# Mutational analysis of a minibinder directed at RuvA

The target is the Holliday junction branch migration complex subunit RuvA from Spirochaetales.

Target sequence: MFNSIFGTITAKFPQILHLETSSGIEWSLSVSESTLNSLSTVGSQVRIYTWMYHKEDAMKLFGFSSIEERSVFLDLLKVDGVGPKGALKILSSLPYTLLVEALEQEDLSKLEKISGIGKKTAQKMLLTLKGKLTLLSENEKSTGKVSVWNDVIIALTNMGYDKKNCETVVEKIAKDLDSSLTQSAKEEIIFRKAIVELSL

Starting binder sequence: GRAERARLEARASYLFREIMRNVRLMQRVKRQLRALANDNSDDAERRKRQLRRQYYRYAGYFHTYANQYLAVLARLLAM

Co-folded model of the target and the binder:
């Protein structure tokens, strides 16, 4: 559905971010406090990764600083007794990188210190999530080595650009590059030009 | 002016190198996790946990540098 939104930060409120796109749409996103604290000031441009919550008569758009944060959020929803509001509260209390550290180190006391999380829920989080975070699951399929530009394509994709569009744009730009340039110099030119083209 | 543009270009190149370094580290970790996917020994499980922690650390650095790069690029494009 919606993967990410690139735009200008127009307002920050508790757990709410307003983001205006170049098309003139101003989005209201539910975000963790740790995400708000990591973002630049109002007026800055940013890419926010999204997840649309849609149940019955309720719709709410959640925002994340990275695909990794979104993935951790979605994994939290797998924990019995943790819904979207609860997952956002957990990430507001403990940034996702520190949450992952606590989960993988089985640091129960750190999980229990999260506001609104008791010992039972902290134990469920460990049981459900230690070693089972989706983005790094053992079932992830390798994409293989399809392009000499694969590392640049991966970097752009991890920044939230659509993979098929990245592949198309990168190959287009690469065709026009001076053949005498080093691989690293070509990658830098491709990266910059691709961001410009993909942001249109 | 000209001096500020040169400084921003140098900053962008530095950030690009750090972005690519962290992306490659992330991919290396994924390959190592895939190599251990069918190993359920205690040693392998401990190694997998270390690798998962490393992945999210490198991803954090990657996104920090990527956001800084986008800010520098926006300034360069406005000049």
């Amino acid at each position: 559905m919606f993967n990410s939104i690139f735009g200008t930060i127009t307002a920050k409120f508790p757990q709410i971010l307003h983001l205006e796109t170049s098309s003139g749409i101003e989005w209201s996103l539910s975000v963790s406090e740790s995400t708000l604290n990591s973002l630049s000031t109002v007026g800055s441009q940013v890419r926010i990764y999204t997840w649309m919550y849609h149940k019955e008569d309720a719709m709410k758009l959640f925002g994340f600083s990275s695909i990794e944060e979104r993935s951790v959020f979605l994994d939290l929803l797998k924990v019995d007794g943790v819904g979207p509001k609860g997952a956002l509260k957990i990430l507001s209390s403990l940034p996702y990188t520190l949450l992952v550290e606590a989960l993988e180190q089985e640091d129960l006391s750190k999980l229990e210190k999260i506001s609104g999380i008791g010992k039972k829920t902290a134990q469920k989080m460990l049981l459900t999530l230690k070693g089972k975070l989706t983005l790094l699951s053992e079932n992830e399929k390798s994409t293989g080595k399809v392009s000499v530009w694969n590392d640049v394509i991966i970097a752009l994709t991890n920044m939230g650009y659509d993979k098929k569009n990245c592949e198309t744009v990168v190959e287009k730009i690469a065709k026009d590059l001076d053949s005498s340039l080093t691989q690293s110099a070509k990658e830098e030119i491709i990266f910059r030009k691709a961001i410009v083209e993909l942001s249109l | 002016g000209r001096a500020e543009r040169a400084r921003l270009e140098a900053r962008a190149s530095y950030l690009f190198r750090e972005i690519m370094r962290n992306v490659r580290l992330m991919q290396r970790v994924k390959r190592q996790l895939r190599a251990l996917a069918n190993d359920n020994s205690d040693d392998a499980e401990r190694r997998k946990r270390q690798l998962r922690r490393q992945y999210y650390r490198y991803a954090g650095y990657f996104h920090t540098y990527a956001n800084q790069y986008l800010a520098v690029l926006a300034r360069l494009l406005a000049m």

All structures and effects on binding described here are computed, not measured.

## 1. Ile19Thr + Phe62Tyr

Ile19Thr + Phe62Tyr may leave the binder about as potent as the reference, the best design so far and here the starting sequence. In the binder's first helix, the smaller threonine almost loses contact with target Phe191. In the second, the tyrosine adds hydrogen bonds to the backbone of target Ala155 and Met159. Loss and gain may cancel, and neither mutation is kept.

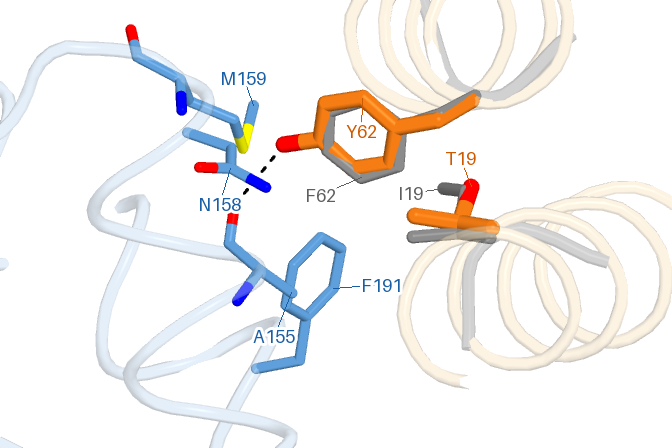
Ile19Thr + Phe62Tyr near target Ala155, Asn158, Met159 and Phe191, with old side chains gray, new ones orange and target residues blue. The close-ups each come from a single predicted structure, whose polar contacts are dashed; the text follows the consensus of the predictions, so the two can differ.

## 2. Arg34Glu + Asp42Gly

The predicted verdict on Arg34Glu + Asp42Gly is neutral for binding. Binder Arg34 only grazes target Glu140, while its replacement and both residues at position 42 have no lasting partner. Elsewhere, binder Arg52 loses its salt bridge to target Glu104 and binder Tyr56 gains a hydrogen bond to the target backbone. The reference stands.

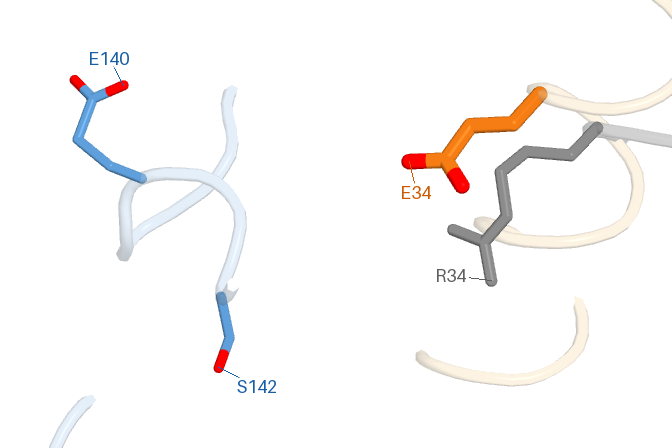
Arg34Glu with target Glu140 and Ser142.

## 3. Phe16Met + Arg52Met

The predicted affinity with Phe16Met + Arg52Met roughly equals that of the reference, which is retained. Binder Met16 covers target Glu187, Glu188 and Phe191 as the ring did. Binder Met52 gives up the salt bridge but still lies against target Glu104 and Leu136, suggesting that a long, flexible side chain suffices at both positions.

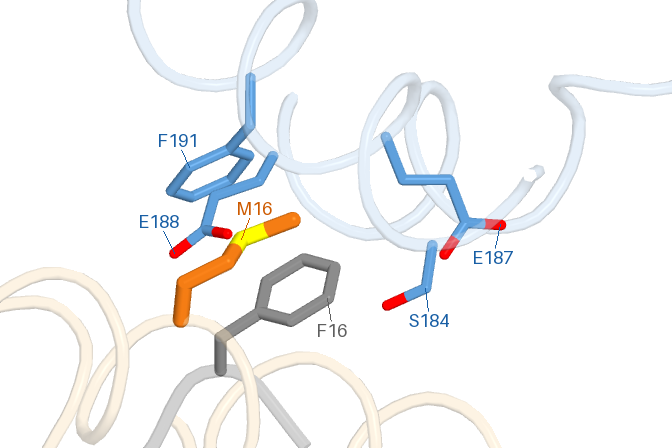
Phe16Met with target Ser184, Glu187, Glu188 and Phe191.

## 4. Met26Lys + Asp39Asn

Prediction places Met26Lys + Asp39Asn level with the reference, and the pair is dropped. Binder Lys26 forms a salt bridge with target Glu68 and a hydrogen bond with target Asn158, residues the methionine only brushed. Loop position 39 stays free of the target. Binder Arg57 loses its salt bridge to target Glu101, perhaps offsetting the gain.

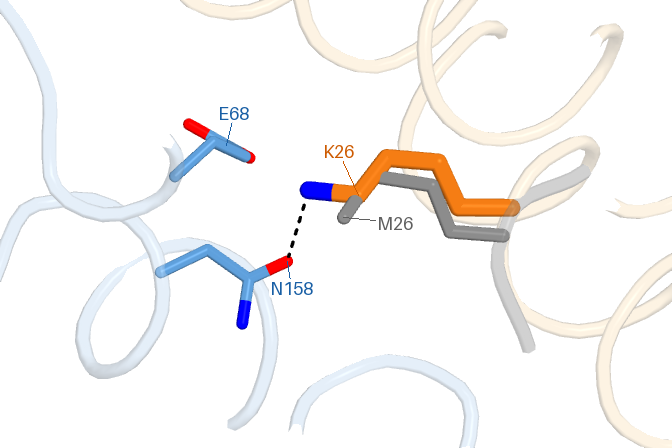
Met26Lys with target Glu68 and Asn158.

## 5. Ala12Lys + Tyr69Phe

Ala12Lys + Tyr69Phe may render the binder no more or less potent than the reference, which stays. Binder Lys12 brings a positive charge close to target Arg192, whose salt bridge with binder Glu9 disappears. Binder Phe69 preserves the contacts with target Phe191 and Ile195, so this nonpolar patch appears not to need the hydroxyl.

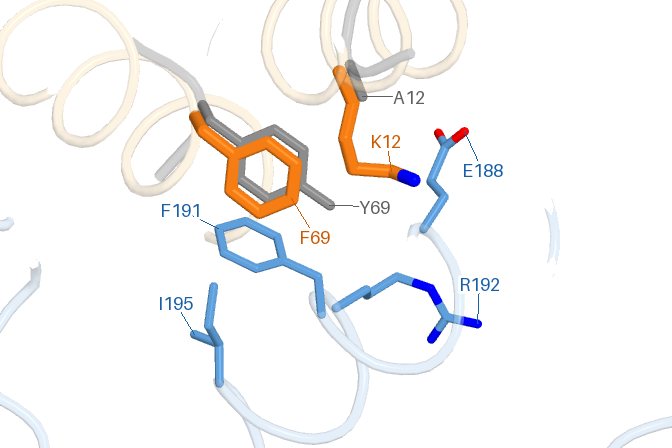
Ala12Lys + Tyr69Phe with target Glu188, Phe191, Arg192 and Ile195.

## 6. Arg24Val

Arg24Val is predicted to be neutral for binding and is not adopted. The arginine, in the binder's first helix, forms salt bridges with target Asp151 and Glu187, whereas valine scarcely reaches Asp151. These ion pairs may contribute little net energy, as is common when water competes for the charges.

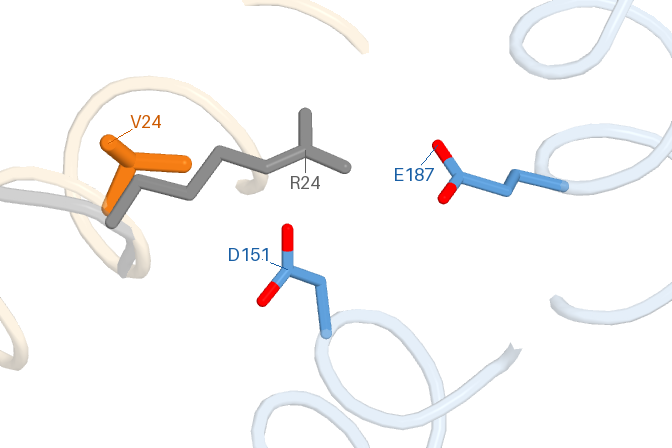
Arg24Val with target Asp151 and Glu187.

## 7. Glu9Gln

The computed affinity with Glu9Gln matches that of the reference, which is unchanged. Replacing the acid with an amide removes the salt bridge to target Arg192 and leaves no persistent contact. This pairing, early in the binder's first helix, also seems dispensable.

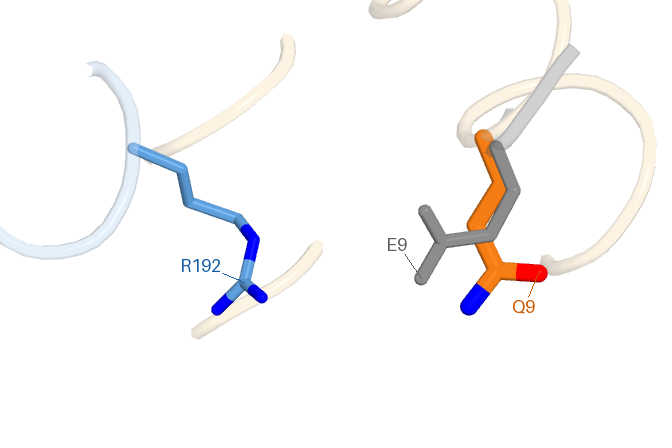
Glu9Gln with target Arg192.

## 8. Phe62Tyr + Tyr69Lys

Phe62Tyr + Tyr69Lys ranks alongside the reference in predicted binding and is set aside. Binder Tyr62 again hydrogen-bonds to the backbone of target Ala155 and Met159. Binder Lys69 keeps target Phe191 and gains a salt bridge with target Glu188, but no longer covers target Ile195. Binder Ala66, Leu73 and Leu77 also lose contacts, so the polar gains may be paid for in packing.

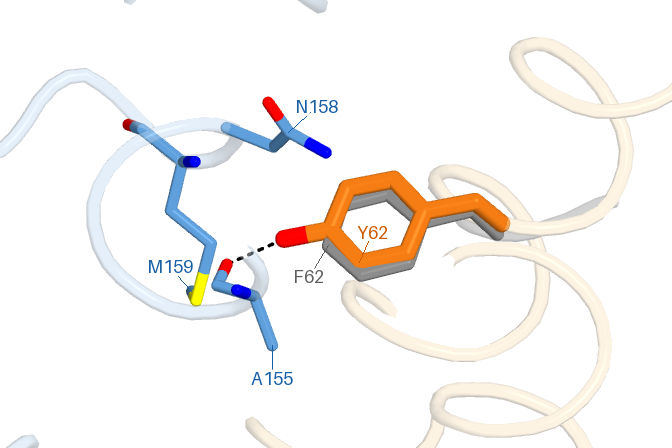
Phe62Tyr with target Ala155, Asn158 and Met159.

## 9. Lys30Ile + Arg34Glu

Lys30Ile + Arg34Glu may leave potency essentially unchanged, and the reference holds. The salt bridge from binder Lys30 to target Glu140 disappears, and neither new residue engages the target consistently. Binder Tyr55 and Tyr56 gain contact with target Leu135 as binder Leu33 and Arg52 lose target Leu136, suggesting that this region can rearrange at little cost.

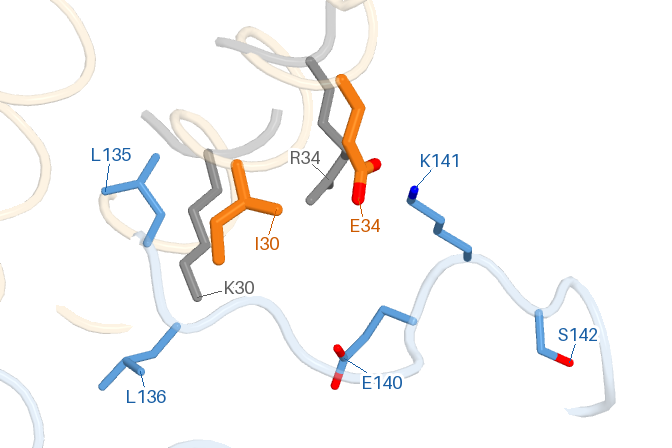
Lys30Ile + Arg34Glu with target Leu135, Leu136, Glu140, Lys141 and Ser142.

## 10. Tyr55Phe

The predicted verdict on Tyr55Phe is stabilizing for binding, and this design becomes the reference. Either ring, on the binder's second helix, rests against target Leu136, and binder Arg52 and Arg53 actually shed contacts, so the contacts alone do not explain the gain. Plausibly, a wholly nonpolar ring suits the leucine better than one whose hydroxyl has no hydrogen-bonding partner on the target.

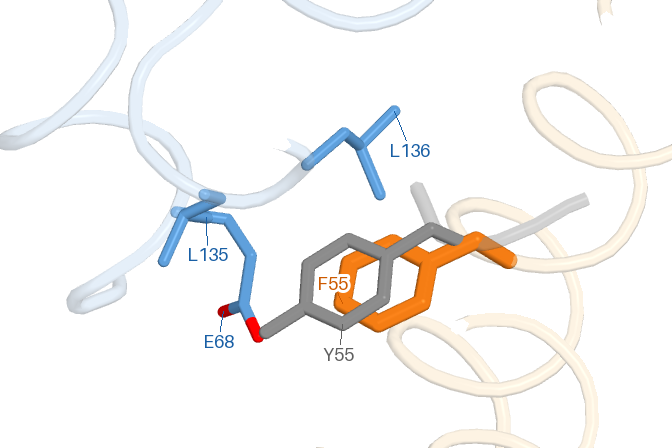
Tyr55Phe with target Glu68, Leu135 and Leu136.

## 11. Arg52Tyr + Tyr56Trp

The predicted affinity with Arg52Tyr + Tyr56Trp trails that of the reference, so both are discarded. Binder Tyr52 still touches target Glu104 and Leu136 but forms no salt bridge. Binder Trp56 keeps target Tyr96 and Val100 while exchanging Glu68 and Leu136 for Thr97 and Leu135. Since the Met52 design lost the same salt bridge without penalty, ring bulk is a likelier cause, although neither mutation is isolated.

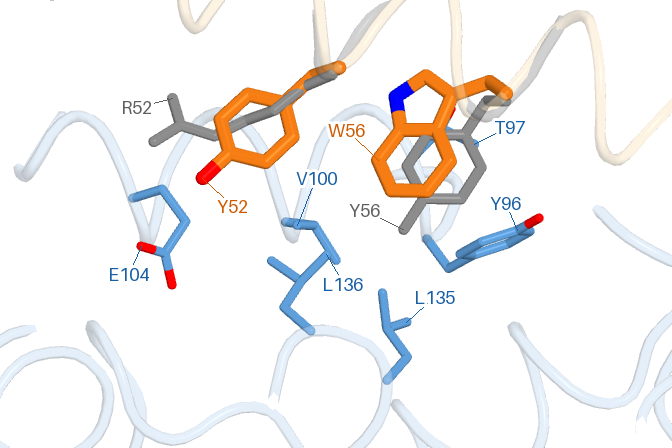
Arg52Tyr + Tyr56Trp with target Tyr96, Thr97, Val100, Glu104, Leu135 and Leu136, the old binder laid onto the new pose.

## 12. Leu33Ile + Arg34Glu

Prediction places Leu33Ile + Arg34Glu above the reference, and both mutations are carried forward with Phe55. Binder Ile33, like the leucine, only skims target Leu136, and position 34 has no stable partner before or after. The contacts offer no explanation. Arg34Glu appeared earlier in neutral pairs, but on a different background, so neither mutation can take the credit alone.

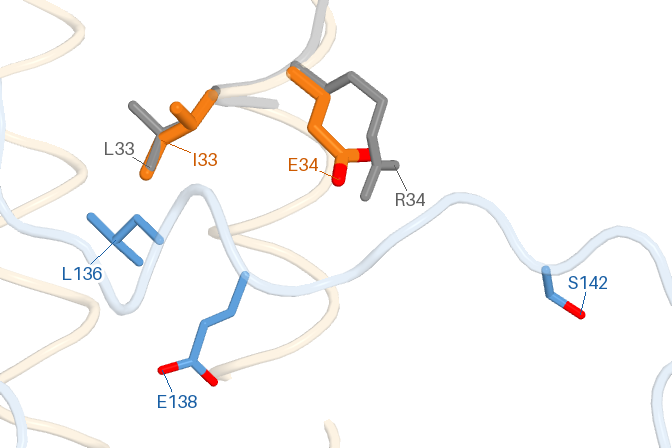
Leu33Ile + Arg34Glu with target Leu136, Glu138 and Ser142.

## 13. Phe62His + Leu70Tyr

Phe62His + Leu70Tyr may render the binder far less potent than the reference and is rejected. The smaller, more polar binder His62 loses target Ala155. Binder Tyr70 gains a hydrogen bond to target Tyr161 but loses target Phe6, and further away binder Phe55 parts from target Leu136. Changing two hydrophobic residues that flank target Met159 may unsettle the second helix, though their shares cannot be separated.

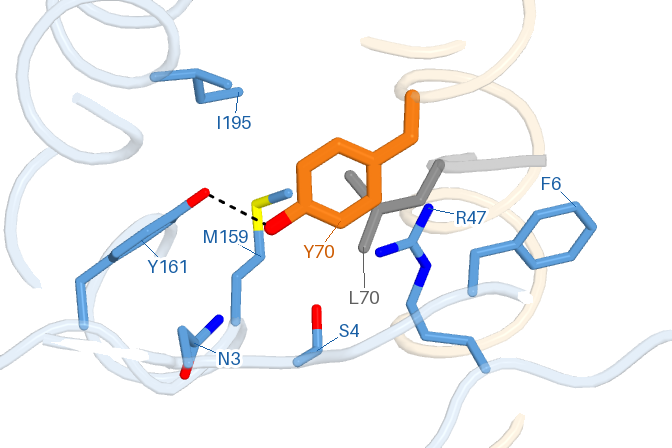
Leu70Tyr with target Phe6, Arg47, Met159, Tyr161 and Ile195.

## 14. Ala59Gly + Leu70Gln

Ala59Gly + Leu70Gln is computed to be neutral for binding, leaving the reference in place. Binder Gly59 largely relinquishes target Glu68. Binder Gln70 loses target Phe6 and Ile195 but keeps Met159 and hydrogen-bonds to Arg47. Position 70 thus appears to accept a polar side chain of roughly leucine's size.

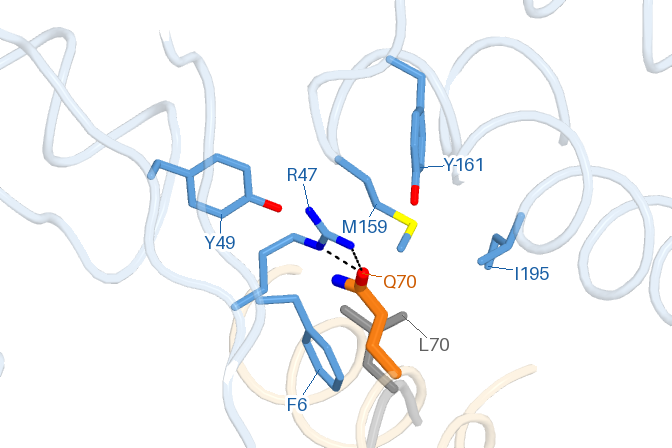
Leu70Gln with target Phe6, Arg47, Tyr49, Met159, Tyr161 and Ile195.

## 15. Ile33Val

The expected affinity with Ile33Val falls short of that of the reference, so isoleucine stays. The shorter valine sits against target Leu135 instead of skimming Leu136, and the distant binder Leu70 loses target Arg47. The contacts give no clear cause, but the difference of a single carbon evidently matters to the prediction.

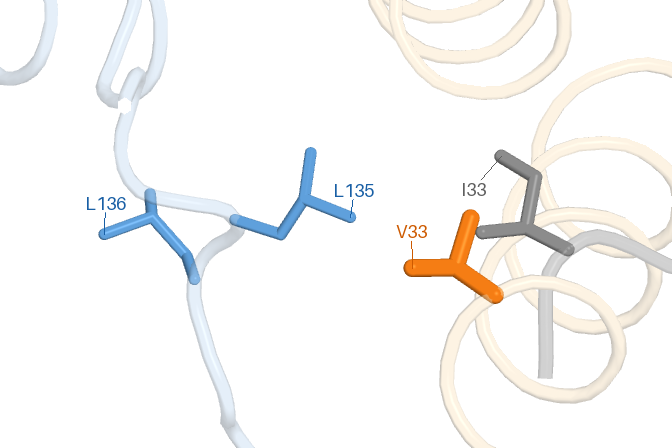
Ile33Val with target Leu135 and Leu136.

## 16. Arg24Glu

Arg24Glu ranks below the reference in predicted binding and is not kept. The binder loses its salt bridges to target Asp151 and Glu187 and places a negative charge beside Asp151. Because valine removed the same bridges without penalty in an earlier background, repulsion is the more probable cause.

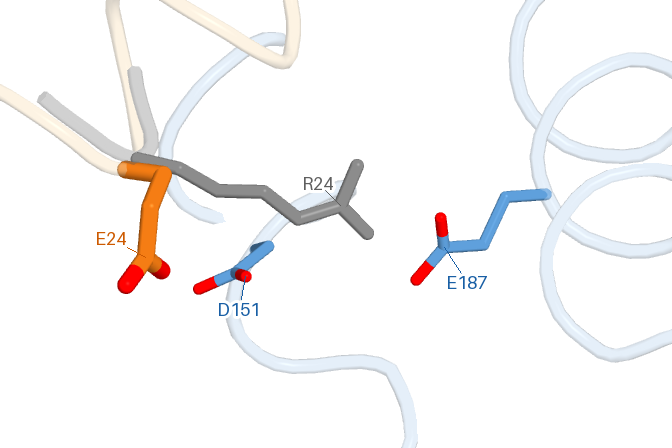
Arg24Glu with target Asp151 and Glu187.

## The resulting binder and the target's preferences

The best binder is design 12, which carries Leu33Ile + Arg34Glu + Tyr55Phe. Its interface is modelled with confidence, and it is predicted to bind far better than the starting sequence.

Final binder sequence: GRAERARLEARASYLFREIMRNVRLMQRVKRQIEALANDNSDDAERRKRQLRRQFYRYAGYFHTYANQYLAVLARLLAM

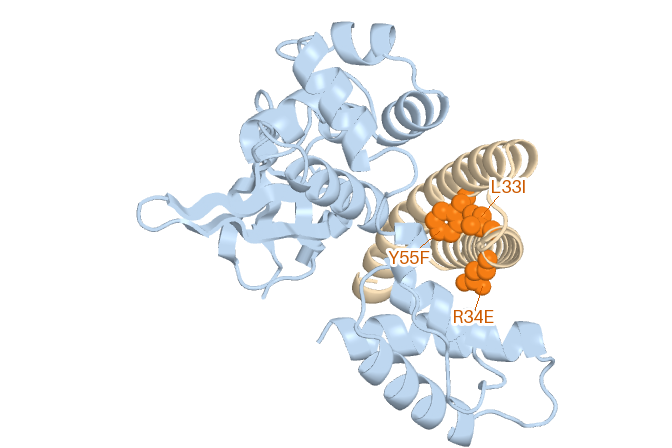
The whole final complex, with the target pale blue, the binder pale orange and the side chains that differ from the start as orange spheres.

The predictions favor a largely hydrophobic face spread over both binder helices. Binder Phe16, Ile19 and Tyr69 surround target Phe191, binder Phe62, Ala66 and Leu70 meet target Met159, and binder Leu73 and Leu77 cover target Ile195 and Val196. Methionine appears acceptable at position 16, phenylalanine or lysine at 69, tyrosine at 62 and glutamine at 70, although each was tried alongside another mutation.

Around target Leu135 and Leu136, the predictions prefer phenylalanine to tyrosine at binder position 55 and isoleucine to valine at 33, the latter in the presence of Glu34. Binder Tyr56 links this patch to target Tyr96 and Val100.

Salt bridges seem secondary, since those at binder positions 9, 24, 30 and 52 can be lost without predicted cost, and designs adding them at 26 or 69 gain nothing overall. The predictions disfavor an acid at position 24 facing target Asp151, the bulky pair Tyr52 and Trp56, and above all His62 combined with Tyr70.